# Side-chain swaps in a minibinder for a Brachybacterium regulator

How can a small protein cover a surface that mixes hydrocarbon with charge? Nonpolar side chains favor burial, but the arginines and hydroxyl groups among them need water or a polar partner. This is the problem posed by our target, a predicted transcriptional regulator from Brachybacterium, possibly represented by just one domain. All structures and effects below are unverified model predictions, not measurements.

Target sequence: MHIPLDPSAPEPLYEQIRARLAEAILRGDLGAGQELPSLRGLARDLRVSVITTTRAYNELVADGLVDAVRGKGVFVRAQEPGQVRSRALDRIDTALAEAARTARTAGIGAEELRDRLAHALEEEDR

Starting 66-residue minibinder: MTKEQQEFVDKILERYYDKHYDRADEIIDEADSFSAGLQAFKKFILEYDRDELTDEEIEALEAAVA

Folding the sequences together gives this model.
Amino acid sequence: MHIPLDPSAPEPLYEQIRARLAEAILRGDLGAGQELPSLRGLARDLRVSVITTTRAYNELVADGLVDAVRGKGVFVRAQEPGQVRSRALDRIDTALAEAARTARTAGIGAEELRDRLAHALEEEDR
Amino acid sequence: MTKEQQEFVDKILERYYDKHYDRADEIIDEADSFSAGLQAFKKFILEYDRDELTDEEIEALEAAVA
């Protein structure tokens, strides 16, 4: 499994791994019941420590996106209608609150903030 | 804990994972959850490697397992 990681980014490596796997699960690229790589297999593939992959998988369990089944592995959870959306909205709301606070402190107005969001959406579309 | 504190603790765990390898694997794999495994490994380091840790490292690990 390949996940593009940026050691110079502000997010810790475990959060980068969590976010990419969460996106894949939310998009359906990783389907319900699908087994994720082992802690050690993923650590080897991504060239990170087992501590990093353990943290990432712990966060996915806490997000309700995977189940860790002792002795068997880590599996994508079937998502109830609305749960996937609700978790995505929670993360979006958190990010927006932080952006709004930063904009207020810097004197950046809502129009400029909306323009920056529009740009971000264009970047995701390629 | 702050992001900086978590990264500091994670660096300690990485160092001692490499030192203990098989025993660290057992602690993480045998725990009831990933969180419990990480907590157990922190406690193991405090018990078996304390003499190698700085006061700052001990304080960080003790805060993390509290």

The binder's first helix runs past target Pro12, Tyr14, Ile51 and Arg55. A loop beside target Arg70 leads into the second helix, which lies against target Thr54 and Asn58. Each mutant is compared with the parent, meaning the best design so far. Swaps always refer to the binder.

## Lys3→Met + Glu14→Asn + Phe34→Ser + Ser35→Asn

The first mutant combines these four swaps, and predicted binding worsens sharply. No reliable complex emerges. In the parent, Lys3 rests on target Pro12, Glu14 hydrogen-bonds to target Ser49, and Ser35 makes a backbone hydrogen bond with target Asn58. Phe34 lies among target Leu39, Thr54, Tyr57, Asn58, Val61, Ala68 and Val74. Serine cannot fill that largely nonpolar pocket, a plausible cause that this combination does not isolate.

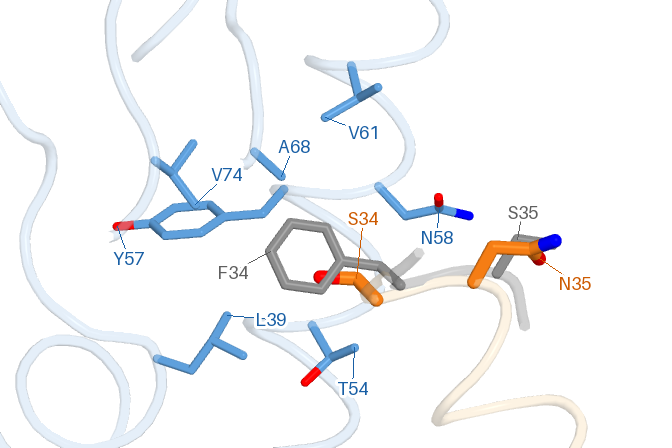
Phe34→Ser and Ser35→Asn near target Tyr57, Asn58 and Val61, with old side chains gray, new ones orange and target residues blue. In every panel, a dashed line is a polar contact in that particular model; a bond that most other predictions lack is treated as absent in the text.

## Leu38→Phe

Leu38→Phe seems to hurt predicted binding severely. Leu38, on the second helix, packs against target Thr54 and Arg55. Phenylalanine keeps the nonpolar character but is larger and flatter. The model finds no dependable placement for the mutant, so there are no new contacts to explain why the ring fails in this setting.

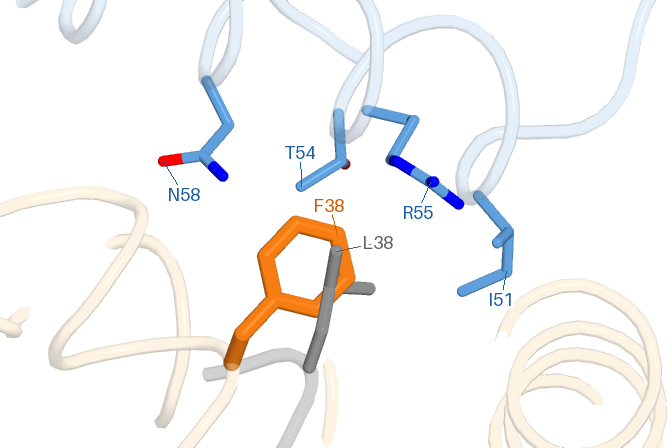
Leu38→Phe beside target Ile51, Thr54, Arg55 and Asn58.

## Gln6→Glu + Asp10→Ser + Leu13→Phe + Phe34→Met

Modeled together, these swaps appear to impair binding greatly, leaving the pose uncertain. The parent's Gln6 hydrogen-bonds to target Tyr14 and Arg55, Asp10 forms a salt bridge with that arginine, and Leu13 touches target Ile51. The mutant alters all three and puts a flexible chain in place of the Phe34 ring. Blame cannot be apportioned.

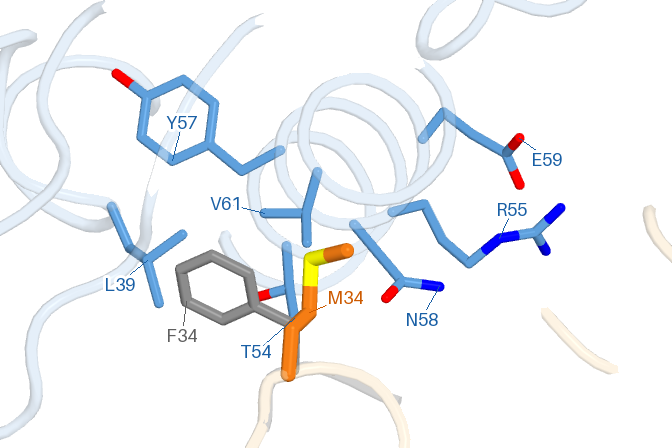
Phe34→Met, overlaid on the parent's pose, near target Leu39, Tyr57 and Val61.

## Glu7→Gln + Leu13→Ile + Glu14→Asp + Glu30→Asp

In this mutant, predicted binding is greatly diminished, and no clear pose remains. Glu7 only grazes target Pro12 in the parent, but Leu13 and Glu14 both pack on target Ile51, and Glu30 makes a backbone hydrogen bond with target Arg70. Each swap looks conservative, yet altered branching and shortened reach may add up.

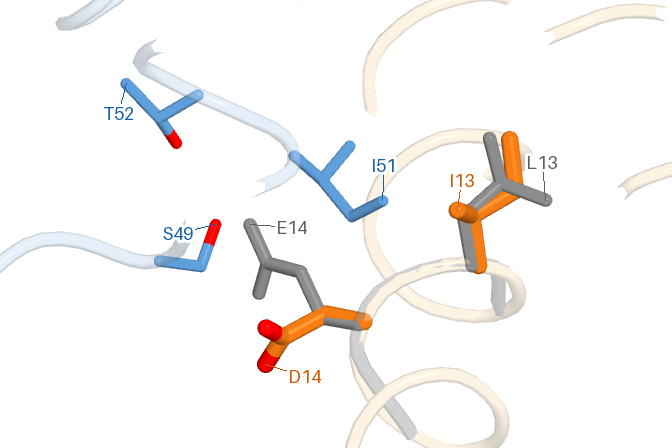
Glu14→Asp and Leu13→Ile, overlaid on the parent's pose, beside target Ser49, Ile51 and Thr52.

## Tyr17→Phe + Asp25→Glu + Phe34→Ile + Leu38→Tyr

By the model's reckoning, this variant is a far weaker binder than the parent. It cannot be placed with confidence. The parent's Tyr17 covers target Val50 and Ile51, while Asp25 pairs with target Arg40. Their replacements keep a ring and a charge, respectively, so the reshaped positions 34 and 38 are likelier, though unproven, culprits.

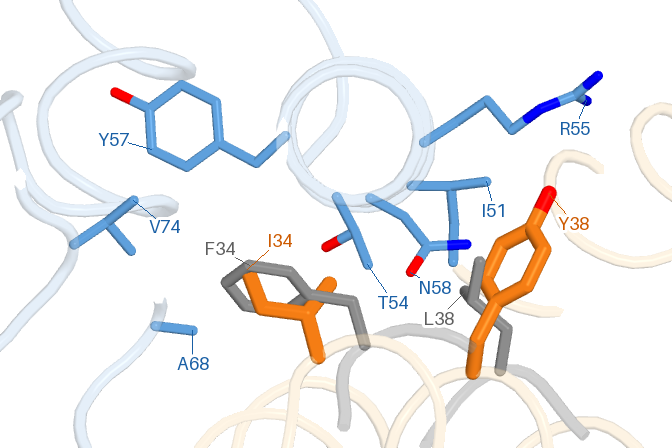
Phe34→Ile and Leu38→Tyr near target Ile51, Thr54, Arg55 and Tyr57.

## Glu30→Trp

With Glu30→Trp, computed binding worsens drastically, and the pose becomes unreliable. Glu30 ends the first helix, where its link to target Arg70 is a backbone hydrogen bond. Tryptophan could in principle keep such a bond, so that contact does not explain the loss. An acid may simply suit the arginine's neighborhood better.

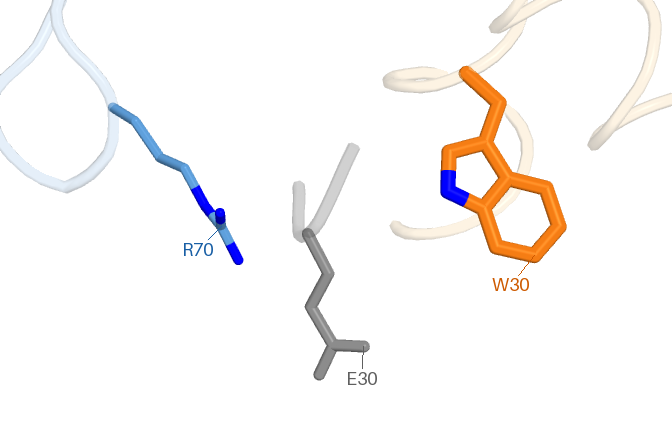
Glu30→Trp, overlaid on the parent's pose, beside target Arg70.

## Glu7→Ala + Glu14→Asp + Ala31→Glu + Ser35→Gly

This set of swaps seems to hurt predicted binding. Asp14 still reaches target Ser49 and Ile51, though it no longer packs on the serine. Gly35 keeps the backbone bond to target Asn58, and loop residue Glu31, like alanine before it, only brushes target Arg70. Ala7 has no lasting contact, and Lys3 leaves target Pro12. A new salt bridge from binder Asp22 to target Arg40 evidently does not compensate.

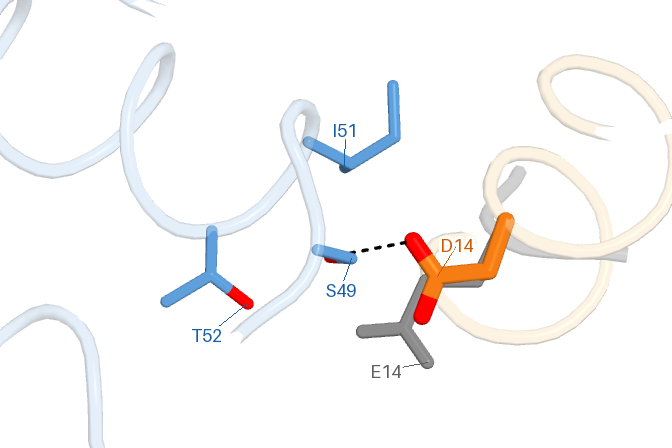
Glu14→Asp beside target Ser49, Ile51 and Thr52.

## Asp10→Phe

What is modeled here is Asp10→Phe, and it appears to leave binding about the same. The salt bridge to target Arg55 gives way to ring packing on target Ile51, Thr52 and Arg55. Meanwhile binder Glu7, one helical turn away, takes over the salt bridge. That handover may explain why losing the charge costs so little. The parent is retained.

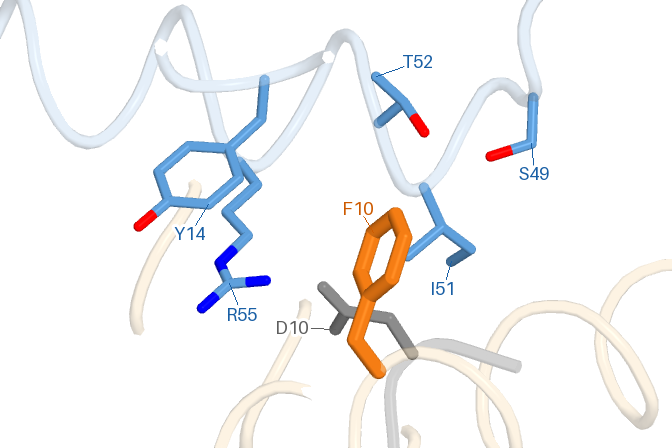
Asp10→Phe among target Tyr14, Ile51, Thr52 and Arg55.

## Leu13→Ile + Glu14→Gly + Glu30→Asp + Phe34→Arg

Predicted binding of this mutant is greatly diminished, with no trustworthy pose. Glycine removes the side chain that met target Ser49 and Ile51 and tends to destabilize a helix. Arginine brings a charge to the nonpolar pocket that held Phe34. Either could be costly, as could the subtler swaps.

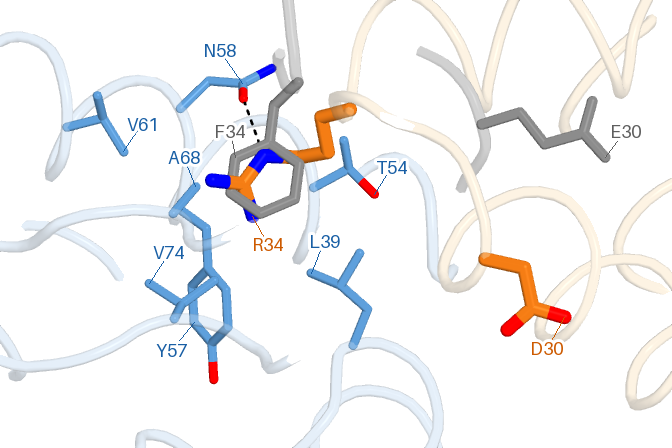
Phe34→Arg and Glu30→Asp, shown with target Leu39, Tyr57, Val61 and Val74.

## Leu13→Trp

By the model's reckoning, Leu13→Trp binds far more weakly than the parent. Leucine's packing on target Ile51 is replaced by no definite arrangement. Since the mutants carrying isoleucine or phenylalanine here also fail, albeit alongside other swaps, this position may depend on leucine's particular shape.

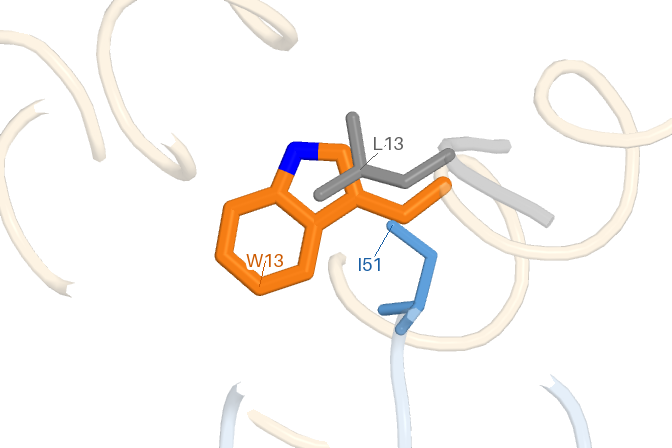
Leu13→Trp beside target Ile51.

## Lys3→Glu

With Lys3→Glu, predicted binding holds about steady. Lysine packs on target Pro12, whereas glutamate only skims target Pro12 and Tyr14. Tolerance of a reversed charge suggests that this end of the first helix contributes little. The swap is not kept.

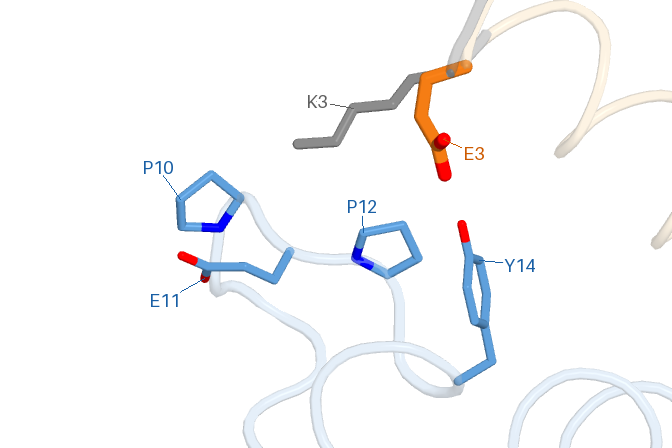
Lys3→Glu near target Pro10, Glu11, Pro12 and Tyr14.

## Lys3→Phe + Asp25→Leu + Ala31→Arg + Ser35→Arg

These swaps seem to hurt predicted binding badly, and the model settles on no pose. Leucine cannot keep the salt bridge to target Arg40, and the new arginines occupy positions beside target Arg70 and Asn58. Charge repulsion or crowding is plausible, but neither is tested separately.

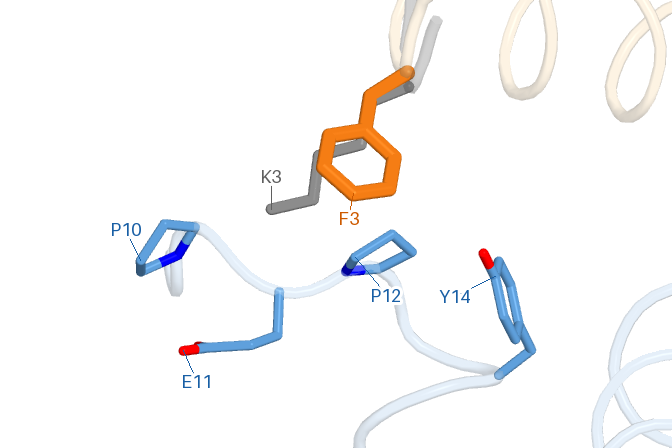
Lys3→Phe, overlaid on the parent's pose, near target Pro12 and Tyr14.

## Asp10→Phe + Asp25→Ala + Ile28→Leu + Leu38→Phe

Modeled together, these swaps appear to enhance binding, and the mutant becomes the parent. Phe10 packs on target Ile51 and Arg55, with Glu7 again supplying the salt bridge. Phe38 keeps leucine's contacts with target Thr54 and Arg55 and also reaches Ile51. Ala25 gives up the salt bridge to target Arg40. Ile28 lightly touched target Leu39, Ile51 and Thr54, and Leu28 brushes only Ile51. Elsewhere, Lys3 leaves target Pro12, and Ser35 now bonds to target Asn58 through side chains.

Alone, Asp10→Phe is neutral and Leu38→Phe is very damaging, so context matters. Perhaps the accompanying swaps let both rings settle around target Ile51, but no single swap can claim the gain.

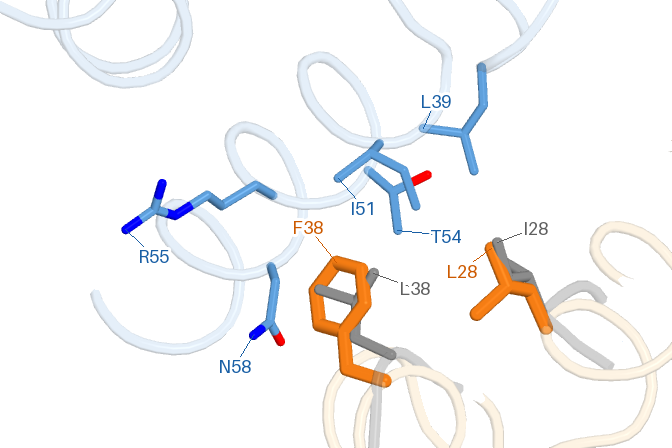
Leu38→Phe and Ile28→Leu near target Leu39, Ile51, Thr54 and Arg55.

## Leu28→Phe

In the Leu28→Phe mutant, predicted binding is enhanced, and the swap is carried forward. Where leucine hardly reached target Ile51, the ring packs on target Thr54, probably filling space that the smaller side chains left open. Farther along the first helix, Glu7 and Phe10 now pack on target Tyr14, and Glu7 hydrogen-bonds to it. Glu14 loses its hydrogen bond to target Ser49, an apparently affordable trade.

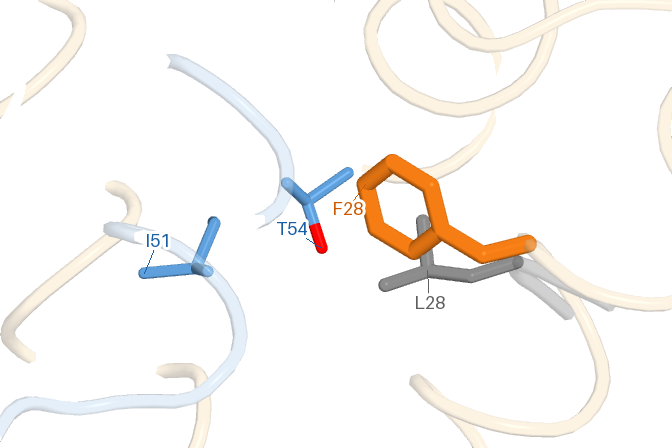
Leu28→Phe beside target Ile51 and Thr54.

## Glu7→Gln + Ala25→Leu + Phe28→Leu + Phe34→Tyr

By the model's reckoning, this variant is a much weaker binder than the new parent. Neutral Gln7 abandons target Tyr14 and the Arg55 salt bridge to rest on Pro12. Leu25 reaches target Val50, while Tyr17 shifts from that valine to Ser49. Leu28 makes no lasting contact, undoing the previous gain, and Tyr34 loses target Val74. Several losses probably combine.

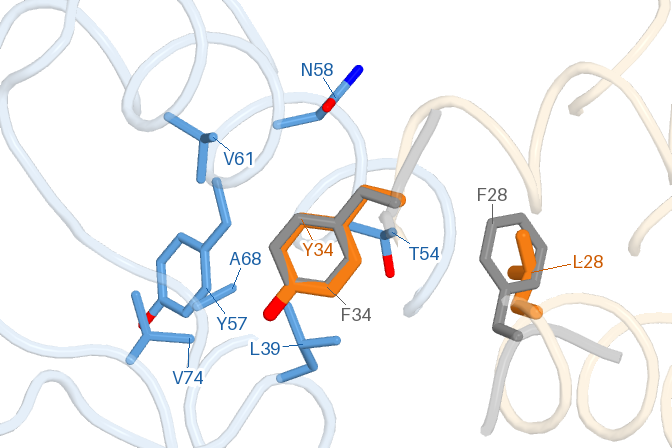
Phe34→Tyr and Phe28→Leu near target Thr54, Tyr57 and Val74.

## Tyr17→Lys

With Tyr17→Lys, predicted binding worsens. The ring covered target Val50 and Ile51, but lysine lies against target Ser49. Leu13 and Phe38 also lose target Ile51. Phe28 picks it up, Ala25 meets target Arg40, and Glu14 regains its bond to target Ser49, without repairing the loss. A slender, charged chain seems a poor cover for this nonpolar patch.

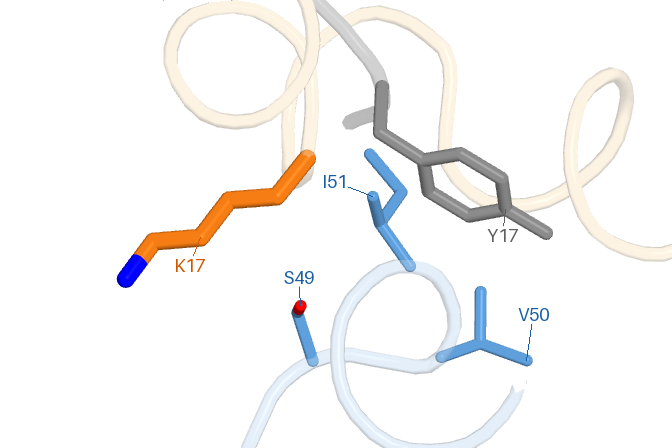
Tyr17→Lys beside target Ser49, Val50 and Ile51.

## Phe34→Tyr

Phe34→Tyr, now alone, seems to hurt predicted binding. The ring keeps its pocket contacts except target Val74, and Glu7 stops packing on target Tyr14. The only chemical addition is a hydroxyl group, which probably fits poorly among the pocket's hydrocarbon side chains.

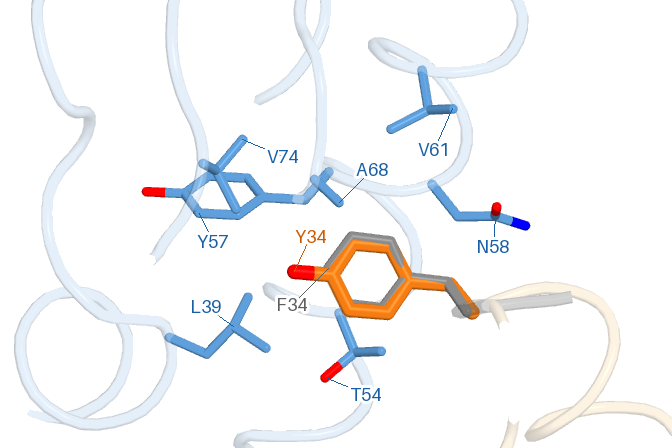
Phe34→Tyr among target Leu39, Tyr57, Val61, Ala68 and Val74.

## Glu30→Ile

What is modeled in this case is Glu30→Ile, and it appears to impair binding. The backbone bond to target Arg70 survives, so the local contact does not explain the result. Farther away, Glu7 and Phe10 lose target Tyr14, while Glu14 gains a bond to target Ser49 and Phe28 touches target Ile51. Losing the acid may shift how the whole helix sits.

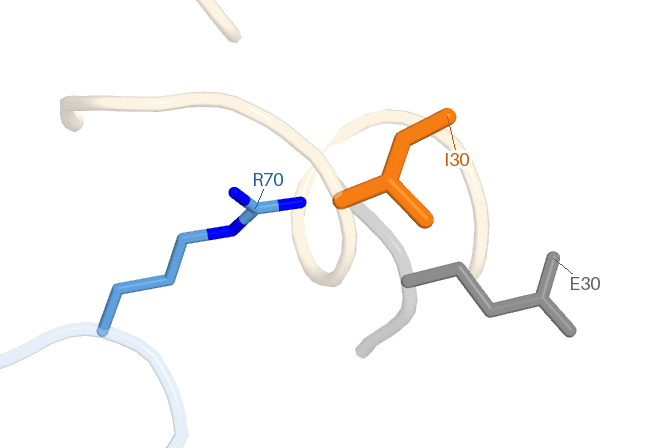
Glu30→Ile beside target Arg70.

## Asp10→Phe + Asp25→Ala + Ile28→Phe + Leu38→Phe

The best design carries these four changes from the start. It is predicted to bind better than the starting design, with a confidently modeled interface.

Final sequence: MTKEQQEFVFKILERYYDKHYDRAAEIFDEADSFSAGFQAFKKFILEYDRDELTDEEIEALEAAVA

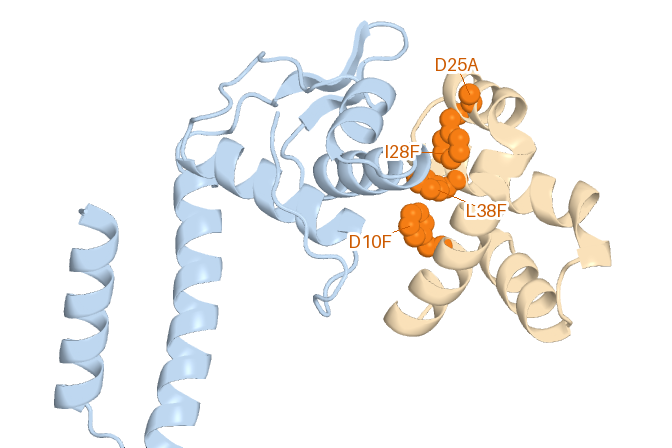
The final complex, with the target pale blue, the binder pale orange and side chains changed from the start shown as orange spheres.

## What the target wants from a binder

The predictions favor a nonpolar center. Phenylalanine at binder position 34 fills the pocket lined by target Leu39, Tyr57, Val61, Ala68 and Val74. Binder Phe10, Leu13, Tyr17, Phe38 and Phe41 surround target Ile51, and Phe28 covers target Thr54. Phenylalanine at 38 is favored only with its accompanying swaps.

Polar groups border this center. Binder Glu7 engages target Tyr14 and Arg55, Glu14 bonds to target Thr52, Tyr21 to target Arg40, and Ser35 to target Asn58. Target Arg70 receives backbone bonds from binder Glu30 and Ala31 and a salt bridge from Asp32. The starting salt bridges from binder positions 10 and 25 appear dispensable, and position 3 tolerates either charge.

The predictions argue against a hydroxyl on the ring at 34, tryptophan at 13, lysine at 17, and tryptophan or isoleucine in place of Glu30.